# Sequence changes in a minibinder against bacterial phosphoglycerate mutase

The target is a bacterial 2,3-diphosphoglycerate-dependent phosphoglycerate mutase, possibly a single domain of it: MQLVLNGWHKNVQIFTDSRIRERDYGDLTGLNKDALARIDPKDFELWHRSYDTPPPNGESIKNVEVRVLDFLNEIIPTWEKDDIIFISTHGNSIRPMRRYFEHLSIPEMCSFEHAPGKIYSYNI

The starting design is a 64-residue minibinder: NNDPDADGVQVVDVPPRVPLRVLGIEGVDPSKGYAVFRLKKSDIPNLRETLERMEKLAKELAAQ

Predicted structure:
């Protein structure tokens, strides 16, 4: 069923950009995080909430931030004052977006709990 | 900068169980789980009400 956005969809420009895709968990893709935390808790802590430690063959939060900032730095200067921009994405791409707009520290960016369905609103 | 009345940039946390199609997002590959929408303010007569409905729906779907 078409929902909230249906009333304006005719005039909406819609695109995707791979720079805001979900964090790549590499070899750990699809595995149960609770099970991983139980099996090797030290390794899990090194990559899960660490800024610069990736899971094997995956991305660190720092790697995600680099590509998300590259995206924001390219696209934000193209926005006009009468534009409204909705970005729908996943939690680990939202972390660097919140850091960018809210000036979070790296520990704050890495540690906040996601709130499913929450909308983060900013003026530019 | 996290002002619910803000009308510039809206970033939506889409939980894994809420596909983009359920939120009324057309023309986007639902398997990607990410998209950008650019509109004009004139296309959204009541932004606050619209955001409240989006957030309520997303939370309801995530609770299923």
């Amino acid at each position: 069923m078409q929902l909230v956005l249906n009333g304006w969809h005719k005039n909406v420009q819609i695109f995707t950009d791979s720079r805001i895709r979900e964090r790549d968990y590499g070899d750990l893709t699809g595995l149960n995080k609770d099970a991983l935390a139980r099996i090797d808790p030290k390794d899990f802590e090194l990559w899960h909430r660490s800024y610069d430690t990736p899971p094997p063959n995956g991305e660190s939060i720092k790697n995600v931030e680099v590509r998300v900032l590259d995206f924001l730095n390219e696209i934000i200067p193209t926005w006009e004052k009468d534009d409204i921009i909705f970005i729908s994405t996943h939690g680990n791409s939202i972390r660097p977006m919140r850091r960018y707009f809210e000036h979070l520290s790296i520990p704050e960016m890495c540690s906040f709990e996601h709130a499913p369905g929450k909308i983060y609103s900013y003026n530019i | 900068n996290n002002d619910p009345d803000a009308d510039g940039v809206q970033v939506v946390d889409v939980p894994p169980r809420v596909p983009l199609r359920v939120l009324g997002i057309e023309g986007v590959d639902p398997s990607k789980g990410y998209a950008v929408f650019r509109l004009k303010k004139s296309d959204i007569p009541n932004l606050r009400e619209t955001l409240e409905r989006m957030e309520k729906l997303a939370k309801e779907l995530a609770a299923q």

The binder initially engages the target's strands through two strands of its own. The first (V9 to V14) makes backbone hydrogen bonds along target segments I85 to T89 and G117 to Y122, while the second (A35 to K40) pairs with target Q13 to F15 and I84 to S88. Binder K40 meets an acidic target loop, and the binder's second helix covers target F86 and I119.

All structures are models, and the effects on binding are computed estimates that no experiment has tested. Each variant is built on and compared with the reference, the best design up to that point.

## 1. L20V+K41E

L20V+K41E comes out behind the starting design in the prediction. Binder L20 only grazes target S88, whereas V20 lies against target W79, I85 and I124, suggesting a rearranged interface. Binder E41 loses the lysine's hydrogen bond to target K81 and its packing on D82. An acid may be unwelcome beside this acidic loop, although the two mutations cannot be separated.

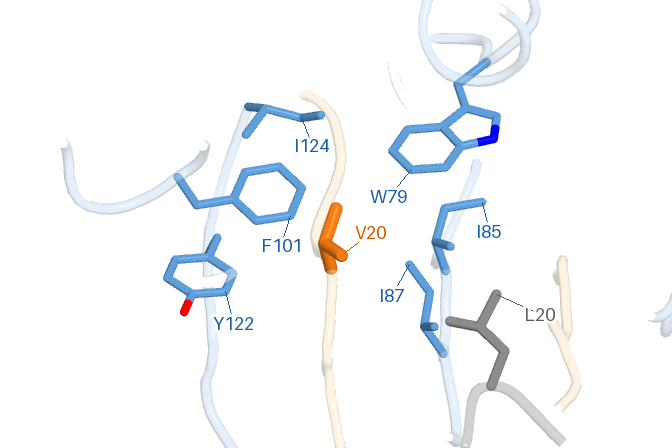
L20V near target W79, I85 and I124, with the earlier binder superposed on the new pose (old side chain gray, new orange, target residues blue). Here and below, any dashes link polar atoms that lie close in one sampled model; the description keeps to bonds found in a majority of the models.

## 2. A35L+F37H

With A35L+F37H, the design is less likely to bind, by the model. Binder L35 retains the backbone pairing with target S88, and H37 touches target V12, I14 and F86 as phenylalanine does. The contacts leave the decline unexplained, though polar histidine may suit this hydrophobic patch less well.

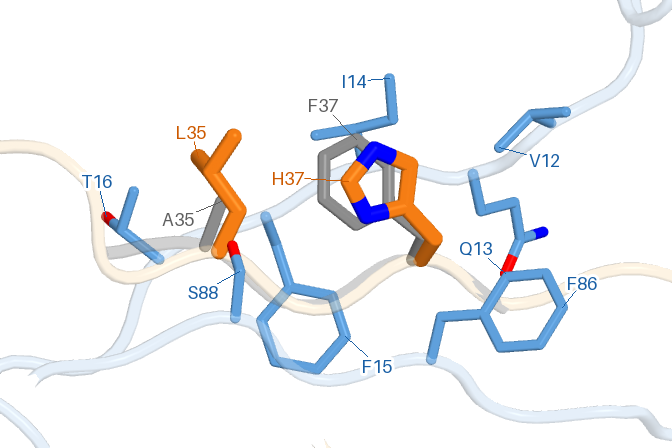
A35L+F37H with target V12, I14, F86 and S88.

## 3. Q10R+V14S+E52K

The prediction puts Q10R+V14S+E52K behind the reference. Binder R10 keeps the glutamine's contacts and adds target I119, S14 preserves the backbone bond to target T89, and position 52 has no lasting contact either way. Elsewhere, binder I25 gains target I14 and binder I44 loses target I84. None of this identifies a cause.

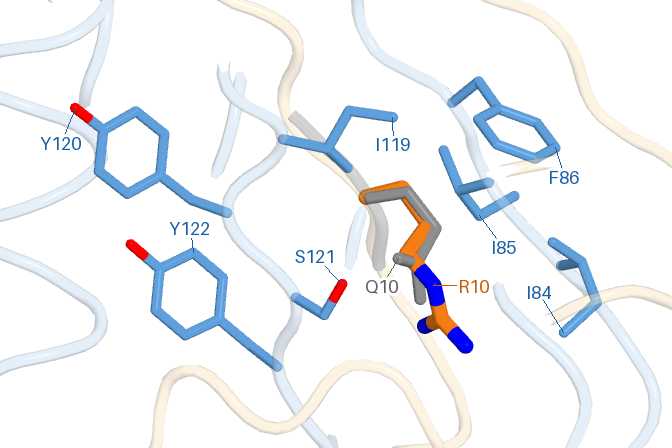
Q10R beside target F86, I119 and S121.

## 4. I25L+E26L

By the model, I25L+E26L is less likely to bind. Both original loop residues are peripheral, with I25 brushing target L5 and S88, and E26 target H9 and I14. The variant cannot be placed reliably, so its contacts are unknown; the loop may matter through the binder's own shape.

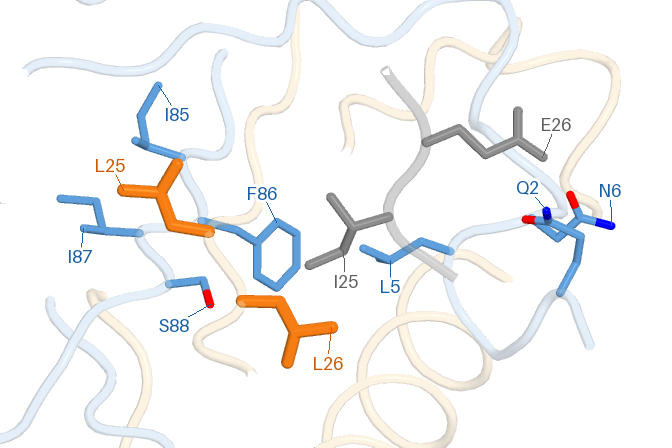
I25L+E26L superposed on the earlier pose, near target L5, F86 and S88.

## 5. V22T+E26L

V22T+E26L also falls behind in the prediction. Binder V22 has only a glancing contact with target M1, and the variant's placement is again uncertain. This variant and the previous one share E26L, which casts suspicion on that leucine without isolating it.

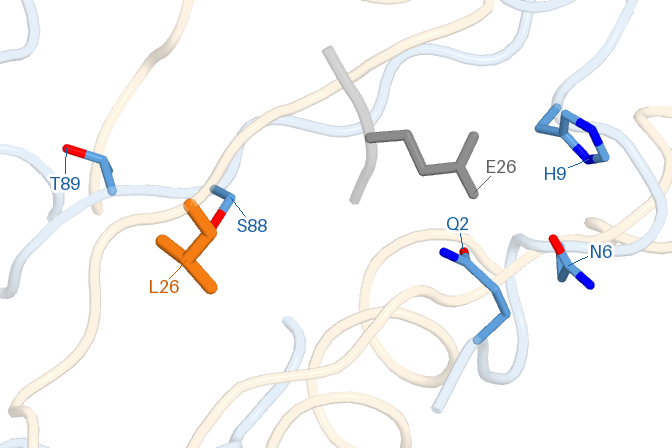
E26L superposed on the earlier pose, near target N6, H9 and S88.

## 6. Q10N

Q10N comes out ahead in the prediction and becomes the reference. Binder Q10 pairs with the backbone of target I85 and I87 and hydrogen-bonds to S121, yet the shorter N10 has no persistent contact. Binder I25 gains target H90, and binder L61 gains target L3.

In this model, binder R17 to L20 occupy part of the surface previously held by the first strand, including target W79 and I85. The gain may therefore reflect a different arrangement more than any interaction of the asparagine.

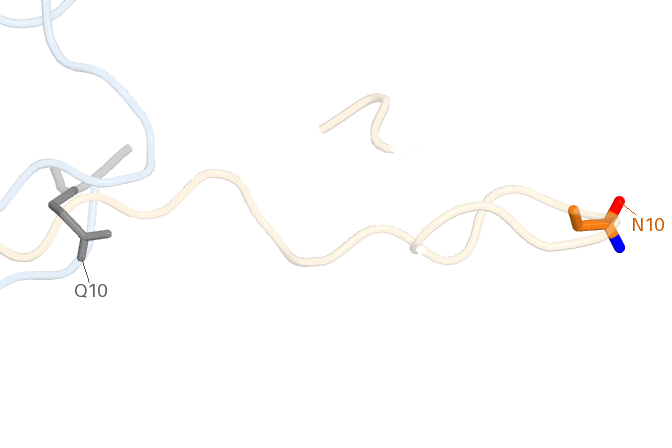
Q10N, with the earlier binder superposed on the new pose and no target residue close enough to draw.

## 7. K40Y

K40Y is far less likely to bind, by the model. Binder K40 forms salt bridges with target E80, D82 and D83, whereas the tyrosine variant has no dependable placement. A neutral ring cannot offset these clustered negative charges, which plausibly explains the loss.

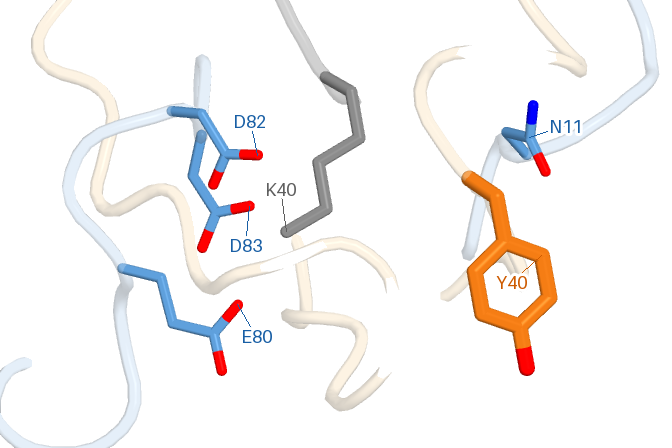
K40Y superposed on the earlier pose, beside target E80, D82 and D83.

## 8. P16A+G24L+Y34I

P16A+G24L+Y34I lands far behind in the prediction. Binder P16 and G24 contribute little direct contact, but Y34 rests against target T16, D17, I20, R21 and T89. The variant's position is unresolved. Losing the broad aromatic ring is one possible cause; replacing proline and glycine could also disturb the backbone.

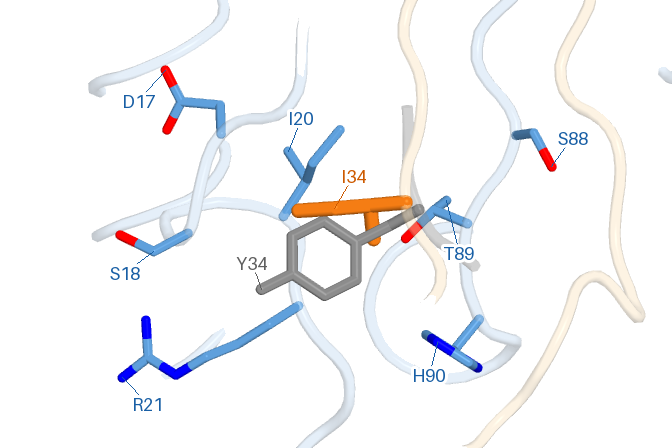
Y34I among target D17, I20, R21 and T89.

## 9. R53H

R53H is about level in the prediction and is not carried forward. Arginine and histidine both lie against target W8 from the binder's second helix, so this contact does not appear to need a full positive charge.

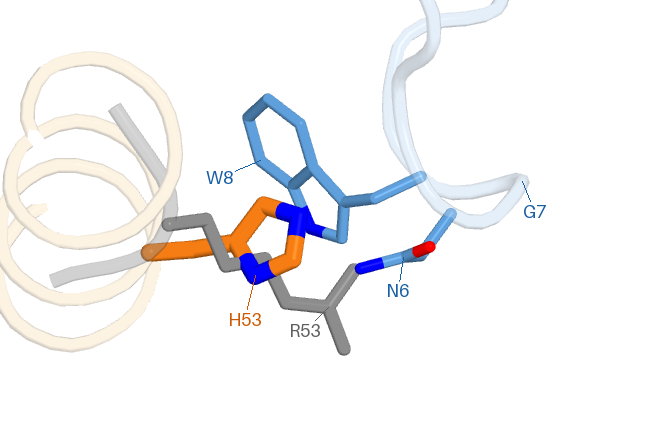
R53H beside target N6, G7 and W8.

## 10. K40G

The model finds K40G much less likely to bind. Glycine removes the side chain that bridges to target E80, D82 and D83, and no reliable complex emerges. Since a bulky and a minimal replacement both fare badly, the missing positive charge is the likeliest common cause.

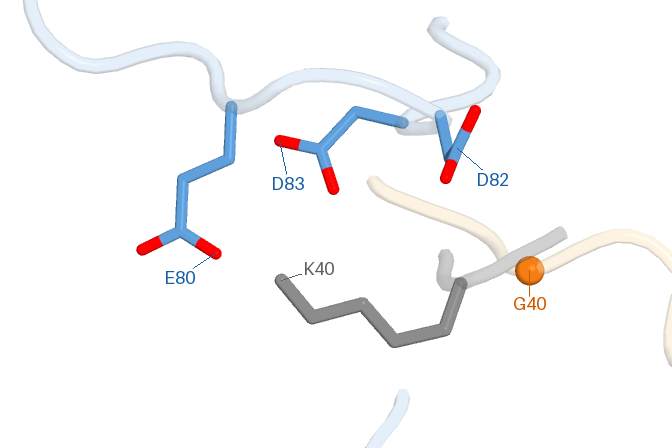
K40G facing target E80, D82 and D83.

## 11. L57K

L57K trails the reference in the prediction. In the binder's second helix, L57 contacts target L5, whereas K57 meets target L3. The binder shifts, its V18 leaving target W79 and its V9 returning there. A charged side chain may be a poor substitute in a contact between leucines.

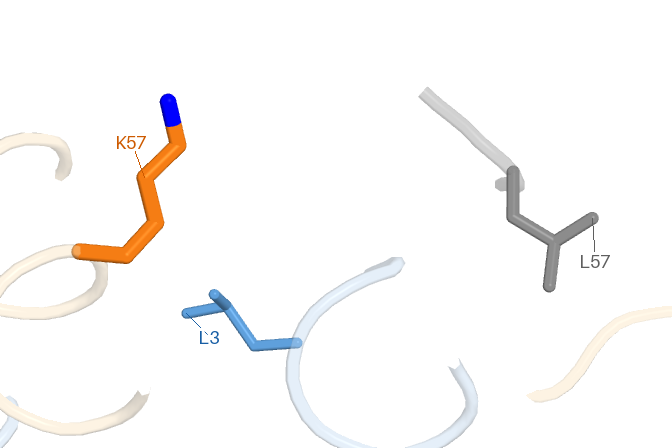
L57K near target L3, with the earlier binder superposed on the new pose.

## 12. P19V+K32I

P19V+K32I comes out far behind in the prediction. Binder position 19, in the first helix, trades packing on target I84 for F86 and adds backbone pairing with I87. Binder I32 keeps the backbone hydrogen bond to target H90. As the binder moves, its V18 loses target D83 and I124 and its L20 loses target W79, which may outweigh the new contacts.

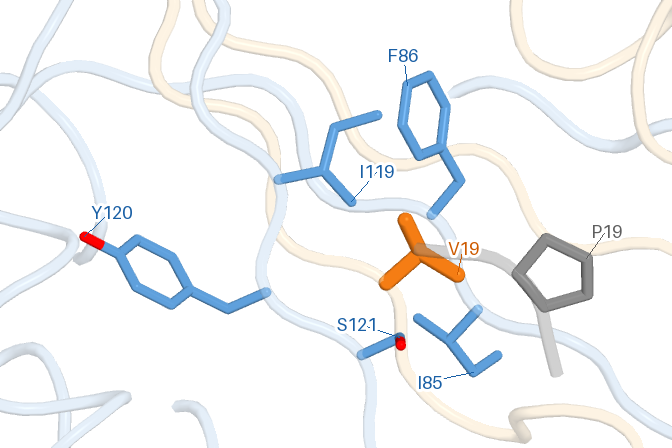
P19V near target I85, F86 and I119, with the earlier binder superposed on the new pose.

## 13. P19F

P19F makes binding less likely, by the model. The ring retains proline's contact with target I84 and also reaches F86, I119 and S121. However, the binder again shifts and gives up the same contacts of its V18 and L20. Richer local packing apparently fails to compensate, and the Q10N design remains the reference.

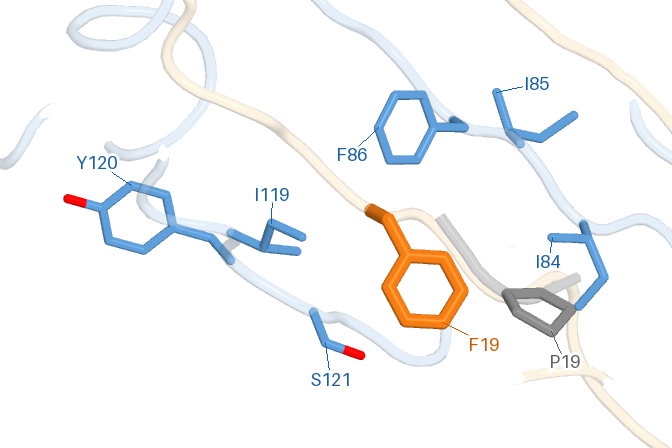
P19F near target I84, F86, I119 and S121, with the earlier binder superposed on the new pose.

## 14. D7E+D13L

D7E+D13L moves far ahead in the prediction, and both mutations join Q10N in the reference. Neither aspartate holds a stable contact in the preceding reference. Now binder E7, in a loop, forms a salt bridge with target K81, while L13 nestles against target I87, M97, Y120 and Y122 and pairs with the Y120 backbone.

The first strand is engaged again, offset from its starting register, and binder V9 replaces V18 at target W79 and D83. Leucine plausibly suits this hydrophobic surface better than a carboxylate, and the longer glutamate may reach the lysine more easily. Neither mutation is tested alone.

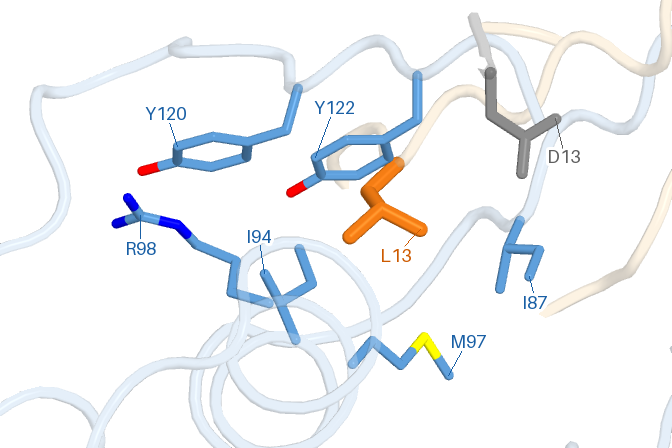
D13L among target I87, M97, Y120 and Y122, with the earlier binder superposed on the new pose.

## 15. P16E+P19V+E26K

P16E+P19V+E26K is more likely to bind, by the model, and becomes the reference. Binder position 16 exchanges packing on target T89 and H90 for a backbone hydrogen bond to S88. Binder V19 keeps proline's contact with target F86 but not S88, and K26 just skims target N6, where E26 had no regular partner.

These modest changes do not clearly explain the gain. P19V also occurs in variant 12, so its effect may depend on the binder's arrangement or be masked by accompanying mutations.

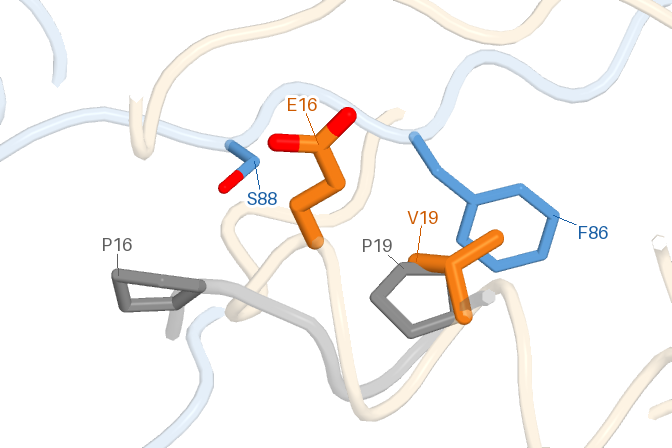
P16E+P19V beside target F86 and S88.

## 16. F37Y

F37Y leaves the modelled likelihood of binding about unchanged and is not retained. Both rings lie against target I14 and F86, and the second strand's backbone pairing with F86 persists. The added hydroxyl seems tolerated without offering an advantage.

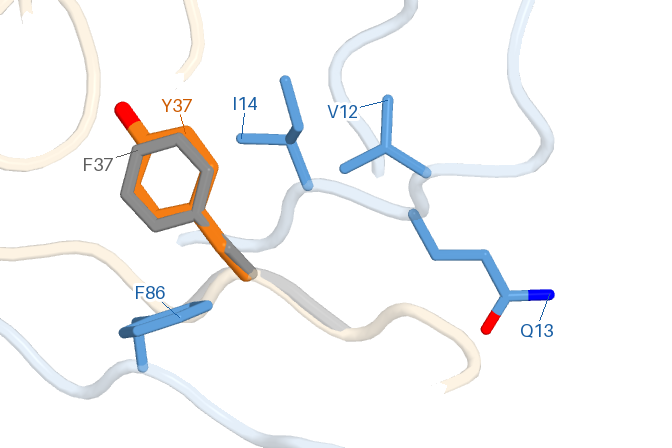
F37Y with target V12, Q13, I14 and F86.

## The resulting design and the target's preferences

The best design is variant 15, carrying D7E+Q10N+D13L+P16E+P19V+E26K. It comes out far ahead of the start in the prediction, with a confidently modelled interface.

Its sequence is: NNDPDAEGVNVVLVPERVVLRVLGIKGVDPSKGYAVFRLKKSDIPNLRETLERMEKLAKELAAQ

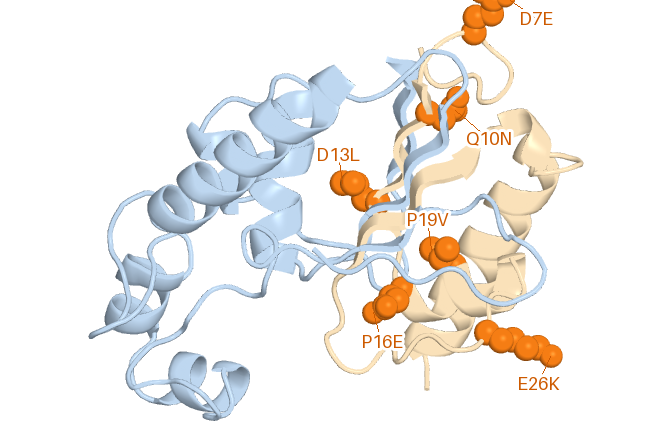
The final complex, with the target pale blue, the binder pale orange and side chains that differ from the start as orange spheres.

The predictions favor two binder strands that pair with the target's backbone and bring hydrophobic side chains to its nonpolar surfaces. On the first, V9 and V11 cover target W79 and I124, and L13 sits against target I87, M97, Y120 and Y122. That leucine is favored together with binder E7 opposite target K81. Binder N10, initially without contacts, ends up pairing with target D83 and I85 and hydrogen-bonding to N123.

On the second strand, the clearest predicted preference is for lysine at position 40, facing target E80 and D83. Position 37 accepts phenylalanine or tyrosine against target I14 and F86. The nearby binder Y34 also appears worth keeping, although the evidence comes from a combined variant.

The predictions argue against removing the charge at binder position 40. In the arrangements tested, they also disfavor lysine at 57, phenylalanine at 19, and the combinations containing leucine at 26 or histidine at 37. Extra contacts at one position do not by themselves improve the prediction, particularly when neighboring residues are pulled from their partners.